The binder covers an exposed β-strand, the loops beside it and a helical phenylalanine on 2-amino-4-hydroxy-6-hydroxymethyldihydropteridine pyrophosphokinase from Alphaproteobacteria. It is an 83-residue minibinder that pairs its second strand with the target's strand and lays its first helix against the loops.

Target sequence: MKYLFSLGSNLFDRISYLSQAVNKLAFLKELKISSVYETKALLLEGYNPEWDKDFLNLCLSGFSDLDPFRMLGVCKQIEADLGRDLATPRWSPRVIDIDILLADNYIINDNKINIPHPGMLEREFVLVPACEIEANLIHPITNKPLHYALKKLHLNQISKVKKTKLELING

Starting binder sequence: MTEEEKKQREYFKQIIKHLTLKDMRKIYKLGKKTKGEKNPSELLPVKLENGNIIIFSLKNFRKFLKVLKEEKPDVDFEKLAKQ

Predicted starting complex, target first:
């Protein structure tokens, strides 16, 4: 089953957390990883002034025999594991967000999981990195390639997402 | 209606836009078959004519079926299900 993921980080050493998350997803076959992109936190819908830094985002794709519910479990475990060292008795920081965007042509609507990810077609910080690696992938609800959604989005808004020169850290 | 409920409803409308009559027949028949089911987290797979597979929880399926009937007022679902 082919998966497409969105990864995001806005706390502490963001590139280190992205790198660790990508390494934990390296079991995927035929892995494709986008460039790292940056979005100013104040430009994002639902801006929270308690956010530490601007967001770094990337997309990642690959193949696995895991079903989407088991894959969600893997994503949740990676999110829980990263930043554990920074946890205090009163709170645990969320240093990484991992969203499953697509899983082949499946449409899953459940309380725990929604695939395609409901917000992906309206989020530039998802579509830009996704289109770098998977522009021709078909969204199973619209039945159109992802680049169509990105083009449509850019007709309606000024671009807020910038490609960085940051490189992921191996190992 | 909450913002989450509004977003879910719009998501359902996008799915409904692309359903065929055969798809709608299949979905409506599934609703009748599962009317007595009690587990809201039970997963219900539906294979569409275009080959796409929709997996609903029973809870969300019932919400979806309600929206389907509202969005397709011209469809006689009882007649469609008997074909």
């Amino acid at each position: 089953m082919k998966y497409l993921f969105s990864l995001g980080s806005n706390l502490f050493d963001r590139i280190s957390y992205l790198s660790q998350a990508v390494n934990k997803l390296a079991f995927l076959k035929e892995l494709k990883i986008s460039s790292v992109y940056e979005t100013k936190a104040l430009l994002l819908e639902g801006y929270n002034p308690e956010w530490d830094k601007d967001f770094l985002n990337l997309c990642l794709s690959g193949f696995s025999d895991l079903d989407p519910f088991r894959m969600l479990g893997v994503c949740k475990q990676i999110e829980a594991d990263l930043g554990r060292d920074l946890a205090t008795p009163r709170w645990s920081p969320r240093v990484i967000d991992i969203d499953i965007l697509l899983a082949d042509n499946y449409i899953i609507n459940d309380n725990k999981i929604n695939i395609p990810h409901p917000g992906m077609l309206e989020r530039e910080f998802v579509l830009v990195p996704a289109c770098e690696i998977e522009a021709n992938l078909i969204h199973p609800i619209t039945n159109k390639p992802l680049h169509y959604a990105l083009k449509k989005l850019h007709l309606n808004q000024i671009s807020k997402v910038k490609k960085t020169k940051l490189e992921l850290i191996n190992g | 209606m909450t913002e989450e409920e509004k977003k879910q409803r719009e998501y359902f409308k996008q799915i409904i836009k692309h359903l065929t009559l055969k798809d709608m027949r299949k979905i409506y028949k599934l609703g009748k078959k599962t009317k007595g089911e009690k587990n809201p987290s039970e997963l219900l797979p539906v294979k569409l004519e275009n080959g796409n597979i929709i997996i609903f929880s029973l809870k969300n399926f019932r919400k979806f079926l309600k929206v389907l009937k509202e969005e397709k007022p011209d469809v006689d679902f009882e007649k469609l299900a008997k074909q």

All structures and outcomes here come from computation, and no affinity has been measured. Each mutant is made from, and compared with, the best design so far, called the baseline. Mutations always refer to binder residues.

## Lys59→Arg

Lys59→Arg leaves predicted affinity about the same. Both long, positive side chains only graze target Asn111 from the binder's third helix, so the swap offers the target little that is new. Lys59 stays.

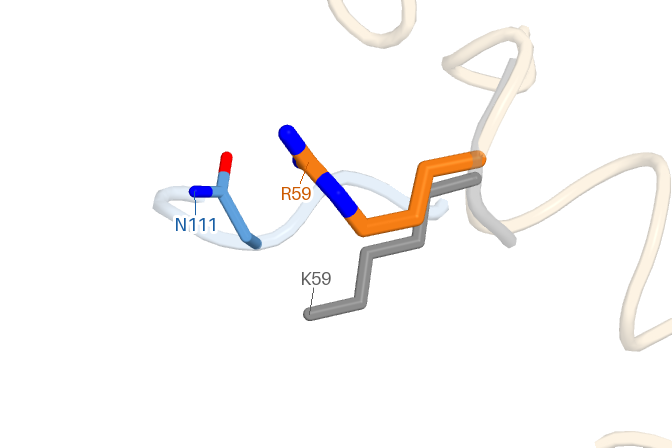
Lys59→Arg beside target Asn111, with the old side chain in gray, the new one in orange and target residues in blue. The close-ups each come from a single predicted structure, whose polar contacts are dashed; a bond that most other predictions lack is treated as absent in the text.

## Asn60→Gln

With Asn60→Gln, computed binding is essentially unchanged. In the third helix, asparagine packs against target Asn109 and hydrogen-bonds to it. The longer glutamine lies against Asn109 and Asp110 and bonds to Asn111 instead, apparently an even trade. The baseline keeps Asn60.

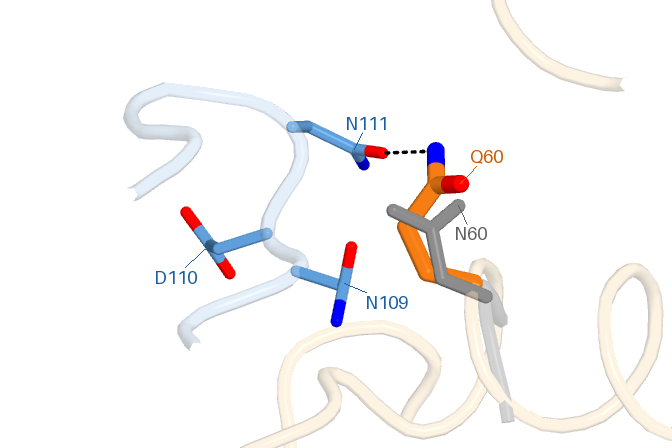
Asn60→Gln with target Asn109, Asp110 and Asn111.

## Gln8→Asn

Gln8→Asn ranks level with the baseline. This first-helix position makes only glancing contact with target Asn109, before and after its amide side chain is shortened. The mutation is not kept.

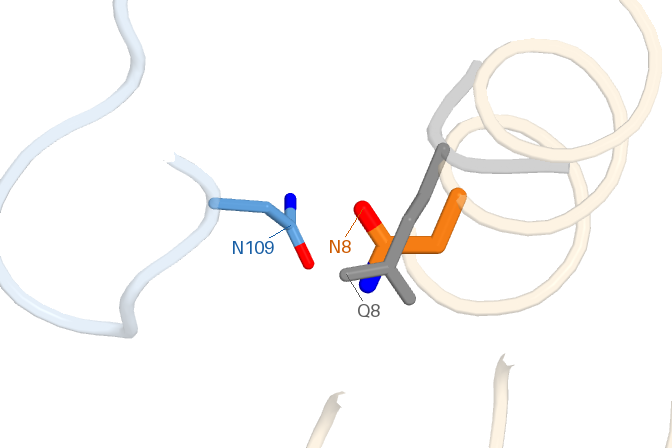
Gln8→Asn near target Asn109.

## Gln14→Phe

Gln14→Phe is predicted to stabilize the complex greatly. Glutamine hardly reaches target Ile141 from the first helix, whereas the ring rests on Leu121, Ile141 and Thr142. Covering this largely nonpolar patch probably outweighs the hydrogen bonds lost from binder His18 and Gly51. This mutant becomes the baseline.

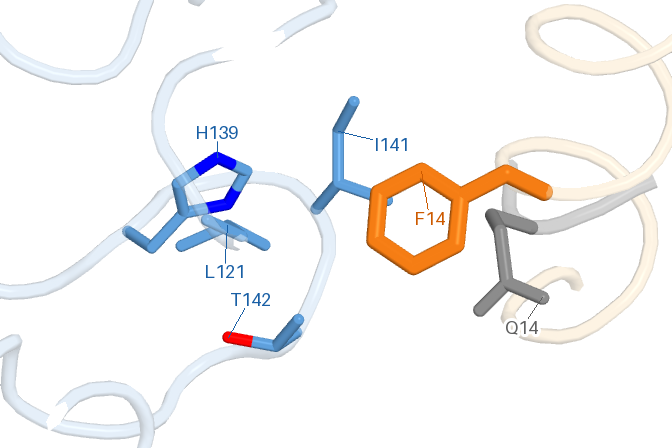
Gln14→Phe with target Leu121, His139, Ile141 and Thr142.

## Ile55→Ala

After Ile55→Ala, computed binding goes down sharply. Alanine preserves the binder strand's backbone hydrogen bonds to target Ile107 and Asn109, but loses isoleucine's packing against Tyr106 and Ile108. Strand pairing seems to need hydrophobic support from the side chain, and Ile55 is retained.

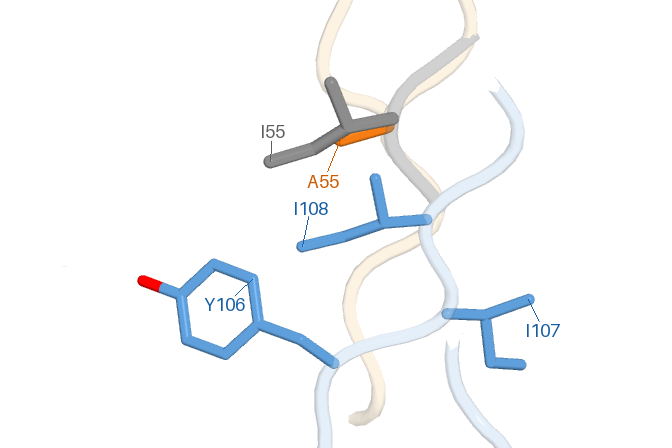
Ile55→Ala with target Tyr106, Ile107 and Ile108.

## Tyr11→Arg/Ser41→Asp/Ser57→Pro

Tyr11→Arg/Ser41→Asp/Ser57→Pro is predicted to impair binding. In the first helix, Tyr11 bonds to the backbone of target Pro116 and packs against Pro118 and Ile141, while the arginine here engages Asn114 instead. Loop position 41 has no lasting target contact in either form.

Proline has no backbone NH to donate, and strand position 57 loses its pairing with target Asn109. That is a plausible cost, though the three effects cannot be separated. None of the mutations carries forward.

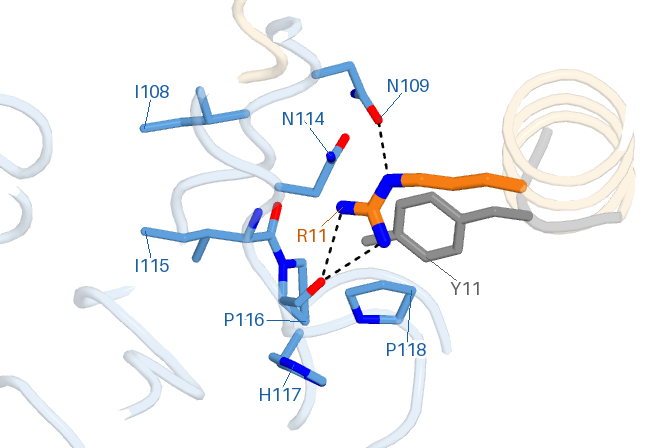
Tyr11→Arg with target Ile108, Asn109 and Asn114 through Pro118.

## Ile15→Tyr/Ile54→Val/Phe56→Leu

For Ile15→Tyr/Ile54→Val/Phe56→Leu, predicted affinity is much lower. In the first helix, Tyr15 adds target Ile107 to the existing Ile141 contact. On the strand, the smaller Val54 and Leu56 still touch Ile107 and Asn109, respectively.

However, binder Asn52 loses its bonds to target Asn105 and Asn143, and Ser57 no longer pairs with Asn109. The combined size changes may unsettle the strand, but no single mutation can be blamed. The baseline stands.

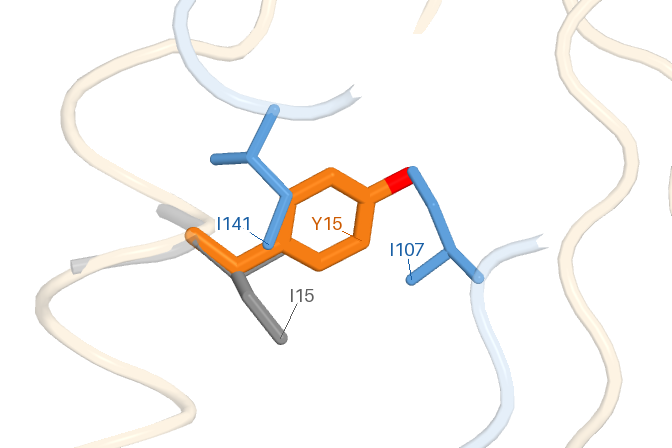
Ile15→Tyr with target Ile107 and Ile141.

## Asn52→Phe

Asn52→Phe ranks far worse. Near the start of the binder's pairing strand, asparagine hydrogen-bonds to target Asn105, Asn143 and the Pro140 backbone. A phenyl ring cannot make those bonds, which may explain the result, but the mutant yields no reliable bound structure to inspect. Asn52 remains.

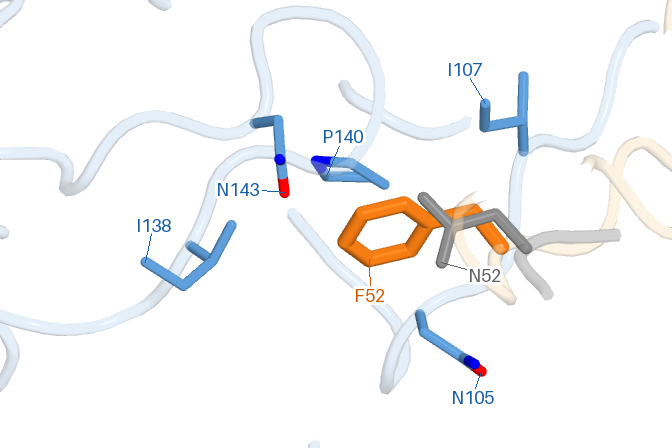
Asn52→Phe with target Asn105, Ile107, Ile138, Pro140 and Asn143.

## Ser57→Tyr

Ser57→Tyr is predicted to destabilize the complex severely. Tyrosine keeps serine's contact with target Asp110 and reaches Phe69, but the backbone pairing with Asn109 disappears, as does binder Leu43's contact with Phe69. The ring appears to displace useful interactions at this end of the strand, so Ser57 stays.

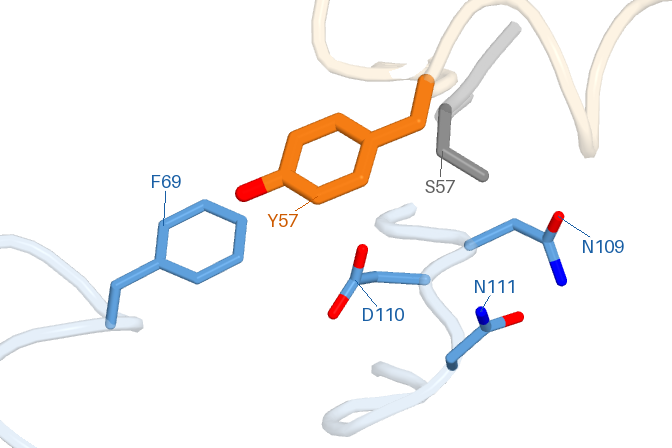
Ser57→Tyr with target Phe69, Asn109, Asp110 and Asn111.

## Asn60→Thr

Computed binding with Asn60→Thr goes down. Threonine still touches target Asn109 but makes no hydrogen bond to it, and binder Phe56 and Ser57 also lose their Asn109 contacts. Since glutamine was tolerated, this helix position may need an amide that reaches a polar partner. Asn60 is kept.

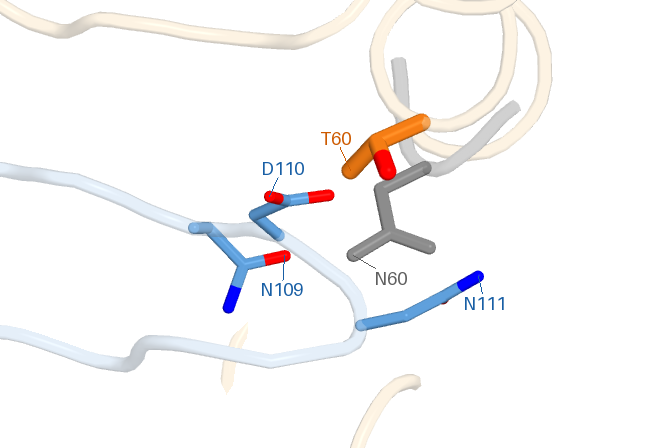
Asn60→Thr with target Asn109, Asp110 and Asn111.

## Phe14→Trp

Phe14→Trp ranks well below the baseline. The larger ring keeps phenylalanine's target contacts and adds His139, yet neighboring binder Ile15 comes away from Ile141 and Ser57 from Asp110. Tryptophan may be too bulky to let the helix settle, so touching more of the target is no guarantee of improvement. Phe14 remains.

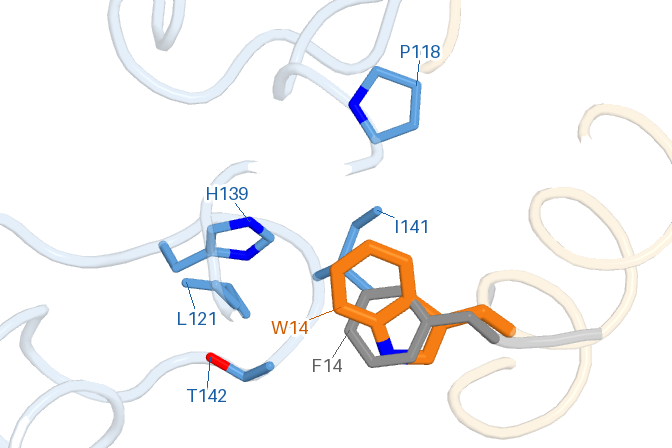
Phe14→Trp with target Pro118, Leu121, His139, Ile141 and Thr142.

## Leu43→Val

With Leu43→Val, predicted affinity is far lower. Leucine extends from the binder's first strand to target Phe69, and the shorter valine makes no consistent target contact. Valine is also hydrophobic, so reach is probably what it lacks. The baseline retains Leu43.

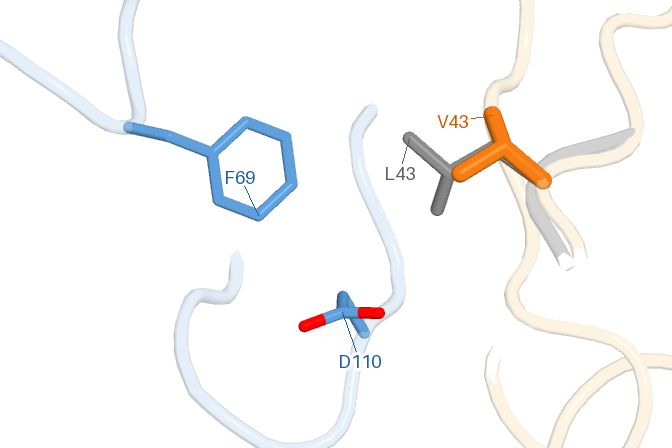
Leu43→Val with target Phe69 and Asp110.

## Phe14→Leu/Gly51→Lys/Ser57→Ile

Phe14→Leu/Gly51→Lys/Ser57→Ile is predicted to impair binding badly. It removes the ring from the target's Leu121 patch, puts a long charged side chain beside target Asn105, and enlarges the residue that pairs with Asn109. No dependable binding mode emerges, so contacts cannot show which change is responsible. All three are dropped.

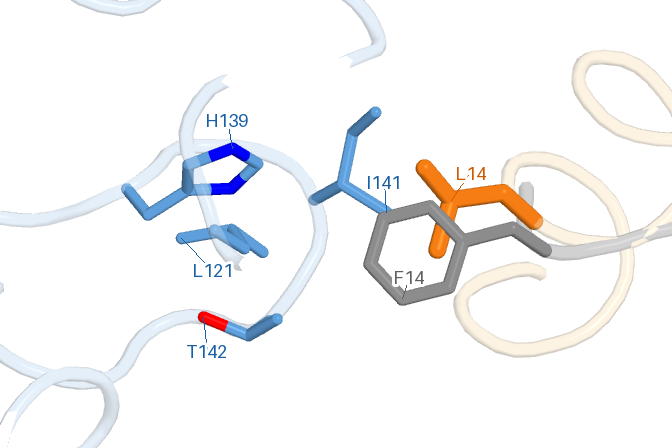
Phe14→Leu, laid onto the earlier design's pose, with target Leu121, His139, Ile141 and Thr142.

## Ile54→Leu

Ile54→Leu is predicted to improve binding. Both isomers pack against target Ile107, so the visible differences lie nearby. Binder Gly51 and Ile53 gain backbone hydrogen bonds with Asn105, while Asn52 loses its Asn105 bond and settles against Pro140. Binder His18 leaves Thr142. Leucine's different branching may let the strands pair further along. This is the new baseline.

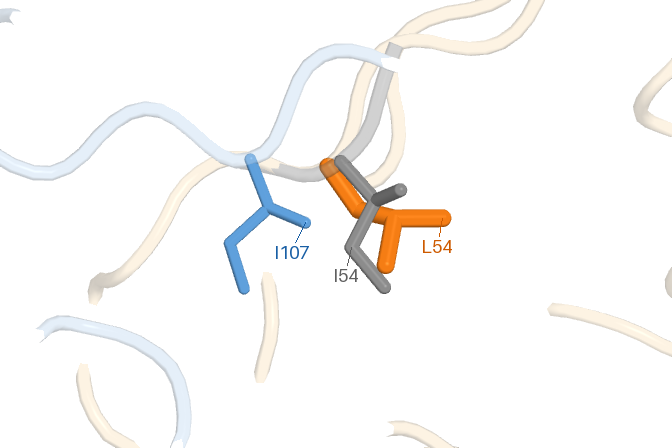
Ile54→Leu with target Ile107.

## Tyr11→Arg/Phe14→Gln/Asn39→Asp

With Tyr11→Arg/Phe14→Gln/Asn39→Asp, computed binding goes up. Arg11 gives up tyrosine's Pro118 contact but keeps Ile141, and hydrogen-bonds to target Asn109 and the backbones of Ile108, Ile115 and Pro116. Its guanidinium group is well suited to donating to clustered carbonyl oxygens.

Gln14 surrenders phenylalanine's packing, and loop position 39 remains without a stable target contact. Binder Ile15 gains Ile107, His18 regains its bond to the Ile141 backbone, and Asn60 now bonds to the backbone of Asn109.

In the earlier mutant, with Phe14, Asp41, Ile54 and Pro57, Arg11 engaged Asn114 instead, so its value probably depends on its surroundings. The gain belongs to the combination, and all three mutations enter the baseline.

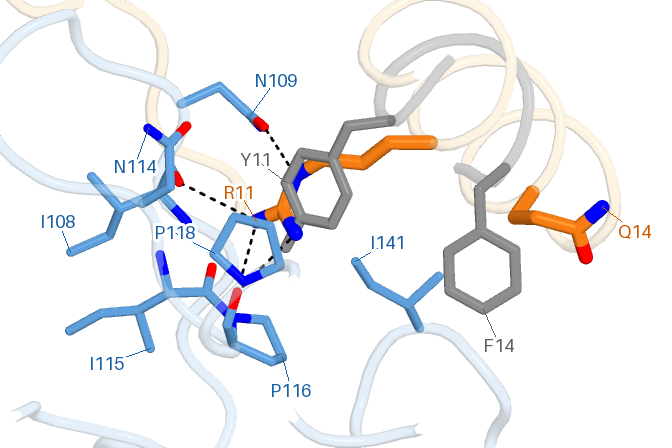
Tyr11→Arg/Phe14→Gln with target Ile108, Asn109, Asn114, Ile115, Pro116, Pro118 and Ile141.

## Phe56→Gln

Phe56→Gln is predicted to stabilize the complex. From the pairing strand, phenylalanine only packs against target Asn109, while glutamine also hydrogen-bonds to it. An amide is likely the better partner for this polar residue, even though binder Ile55 loses contact with Ile108. The mutation is kept.

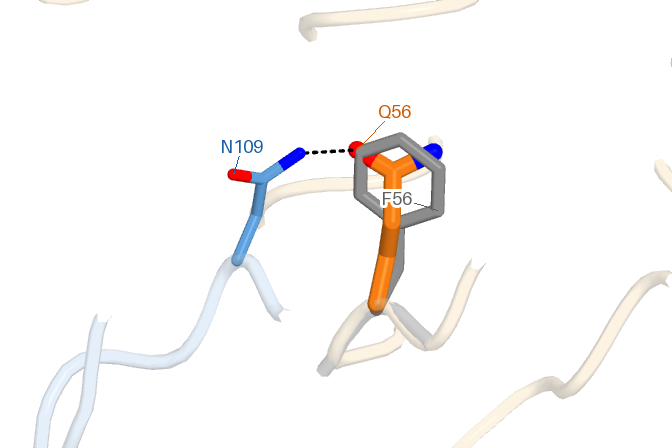
Phe56→Gln with target Asn109.

## The resulting design

The best design overall carries Tyr11→Arg/Asn39→Asp/Ile54→Leu/Phe56→Gln, with position 14 back at glutamine. It ranks far better than the start, and its interface is predicted with confidence.

Final binder sequence: MTEEEKKQRERFKQIIKHLTLKDMRKIYKLGKKTKGEKDPSELLPVKLENGNILIQSLKNFRKFLKVLKEEKPDVDFEKLAKQ

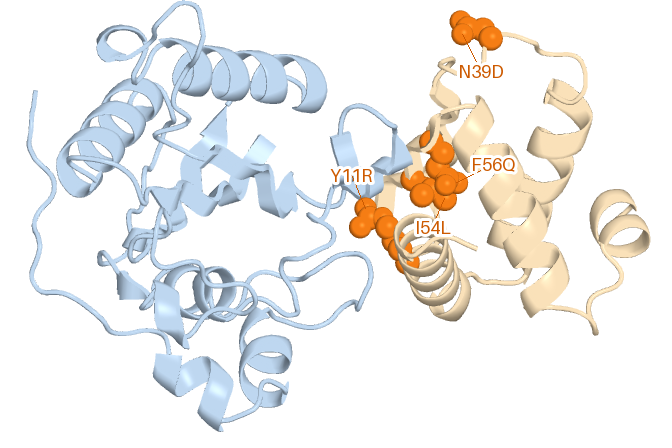
The final complex, with the target in pale blue, the binder in pale orange and side chains that differ from the start as orange spheres.

## What this target wants

The predictions favor a binder strand paired with the target backbone from Asn105 to Asn109 and supported by well-fitting hydrophobic side chains. Binder Ile53 and Ile55 cover target Tyr106, Leu54 meets Ile107, and Leu43 is long enough to reach Phe69.

At the polar sites they favor hydrogen-bonding side chains: binder Asn52 beside target Pro140 and Asn143, and Gln56 and Asn60 around Asn109. Glutamine also serves at 60, and small serine suits 57.

On the first helix, Ile15 and His18 hold the target's Ile141 loop. Position 14 benefits from phenylalanine alongside Tyr11, but the preferred combination is Arg11, bonded to the target backbone, with Gln14 and Asp39. Conservative swaps at binder positions 8 and 59 make little difference.

The predictions argue against shortening Leu43 or Ile55, and against phenylalanine at 52, tyrosine at 57, threonine at 60 or tryptophan at 14. Above all, they favor keeping the paired strand intact, since the mutants that lose the bond between binder position 57 and target Asn109 all rank worse.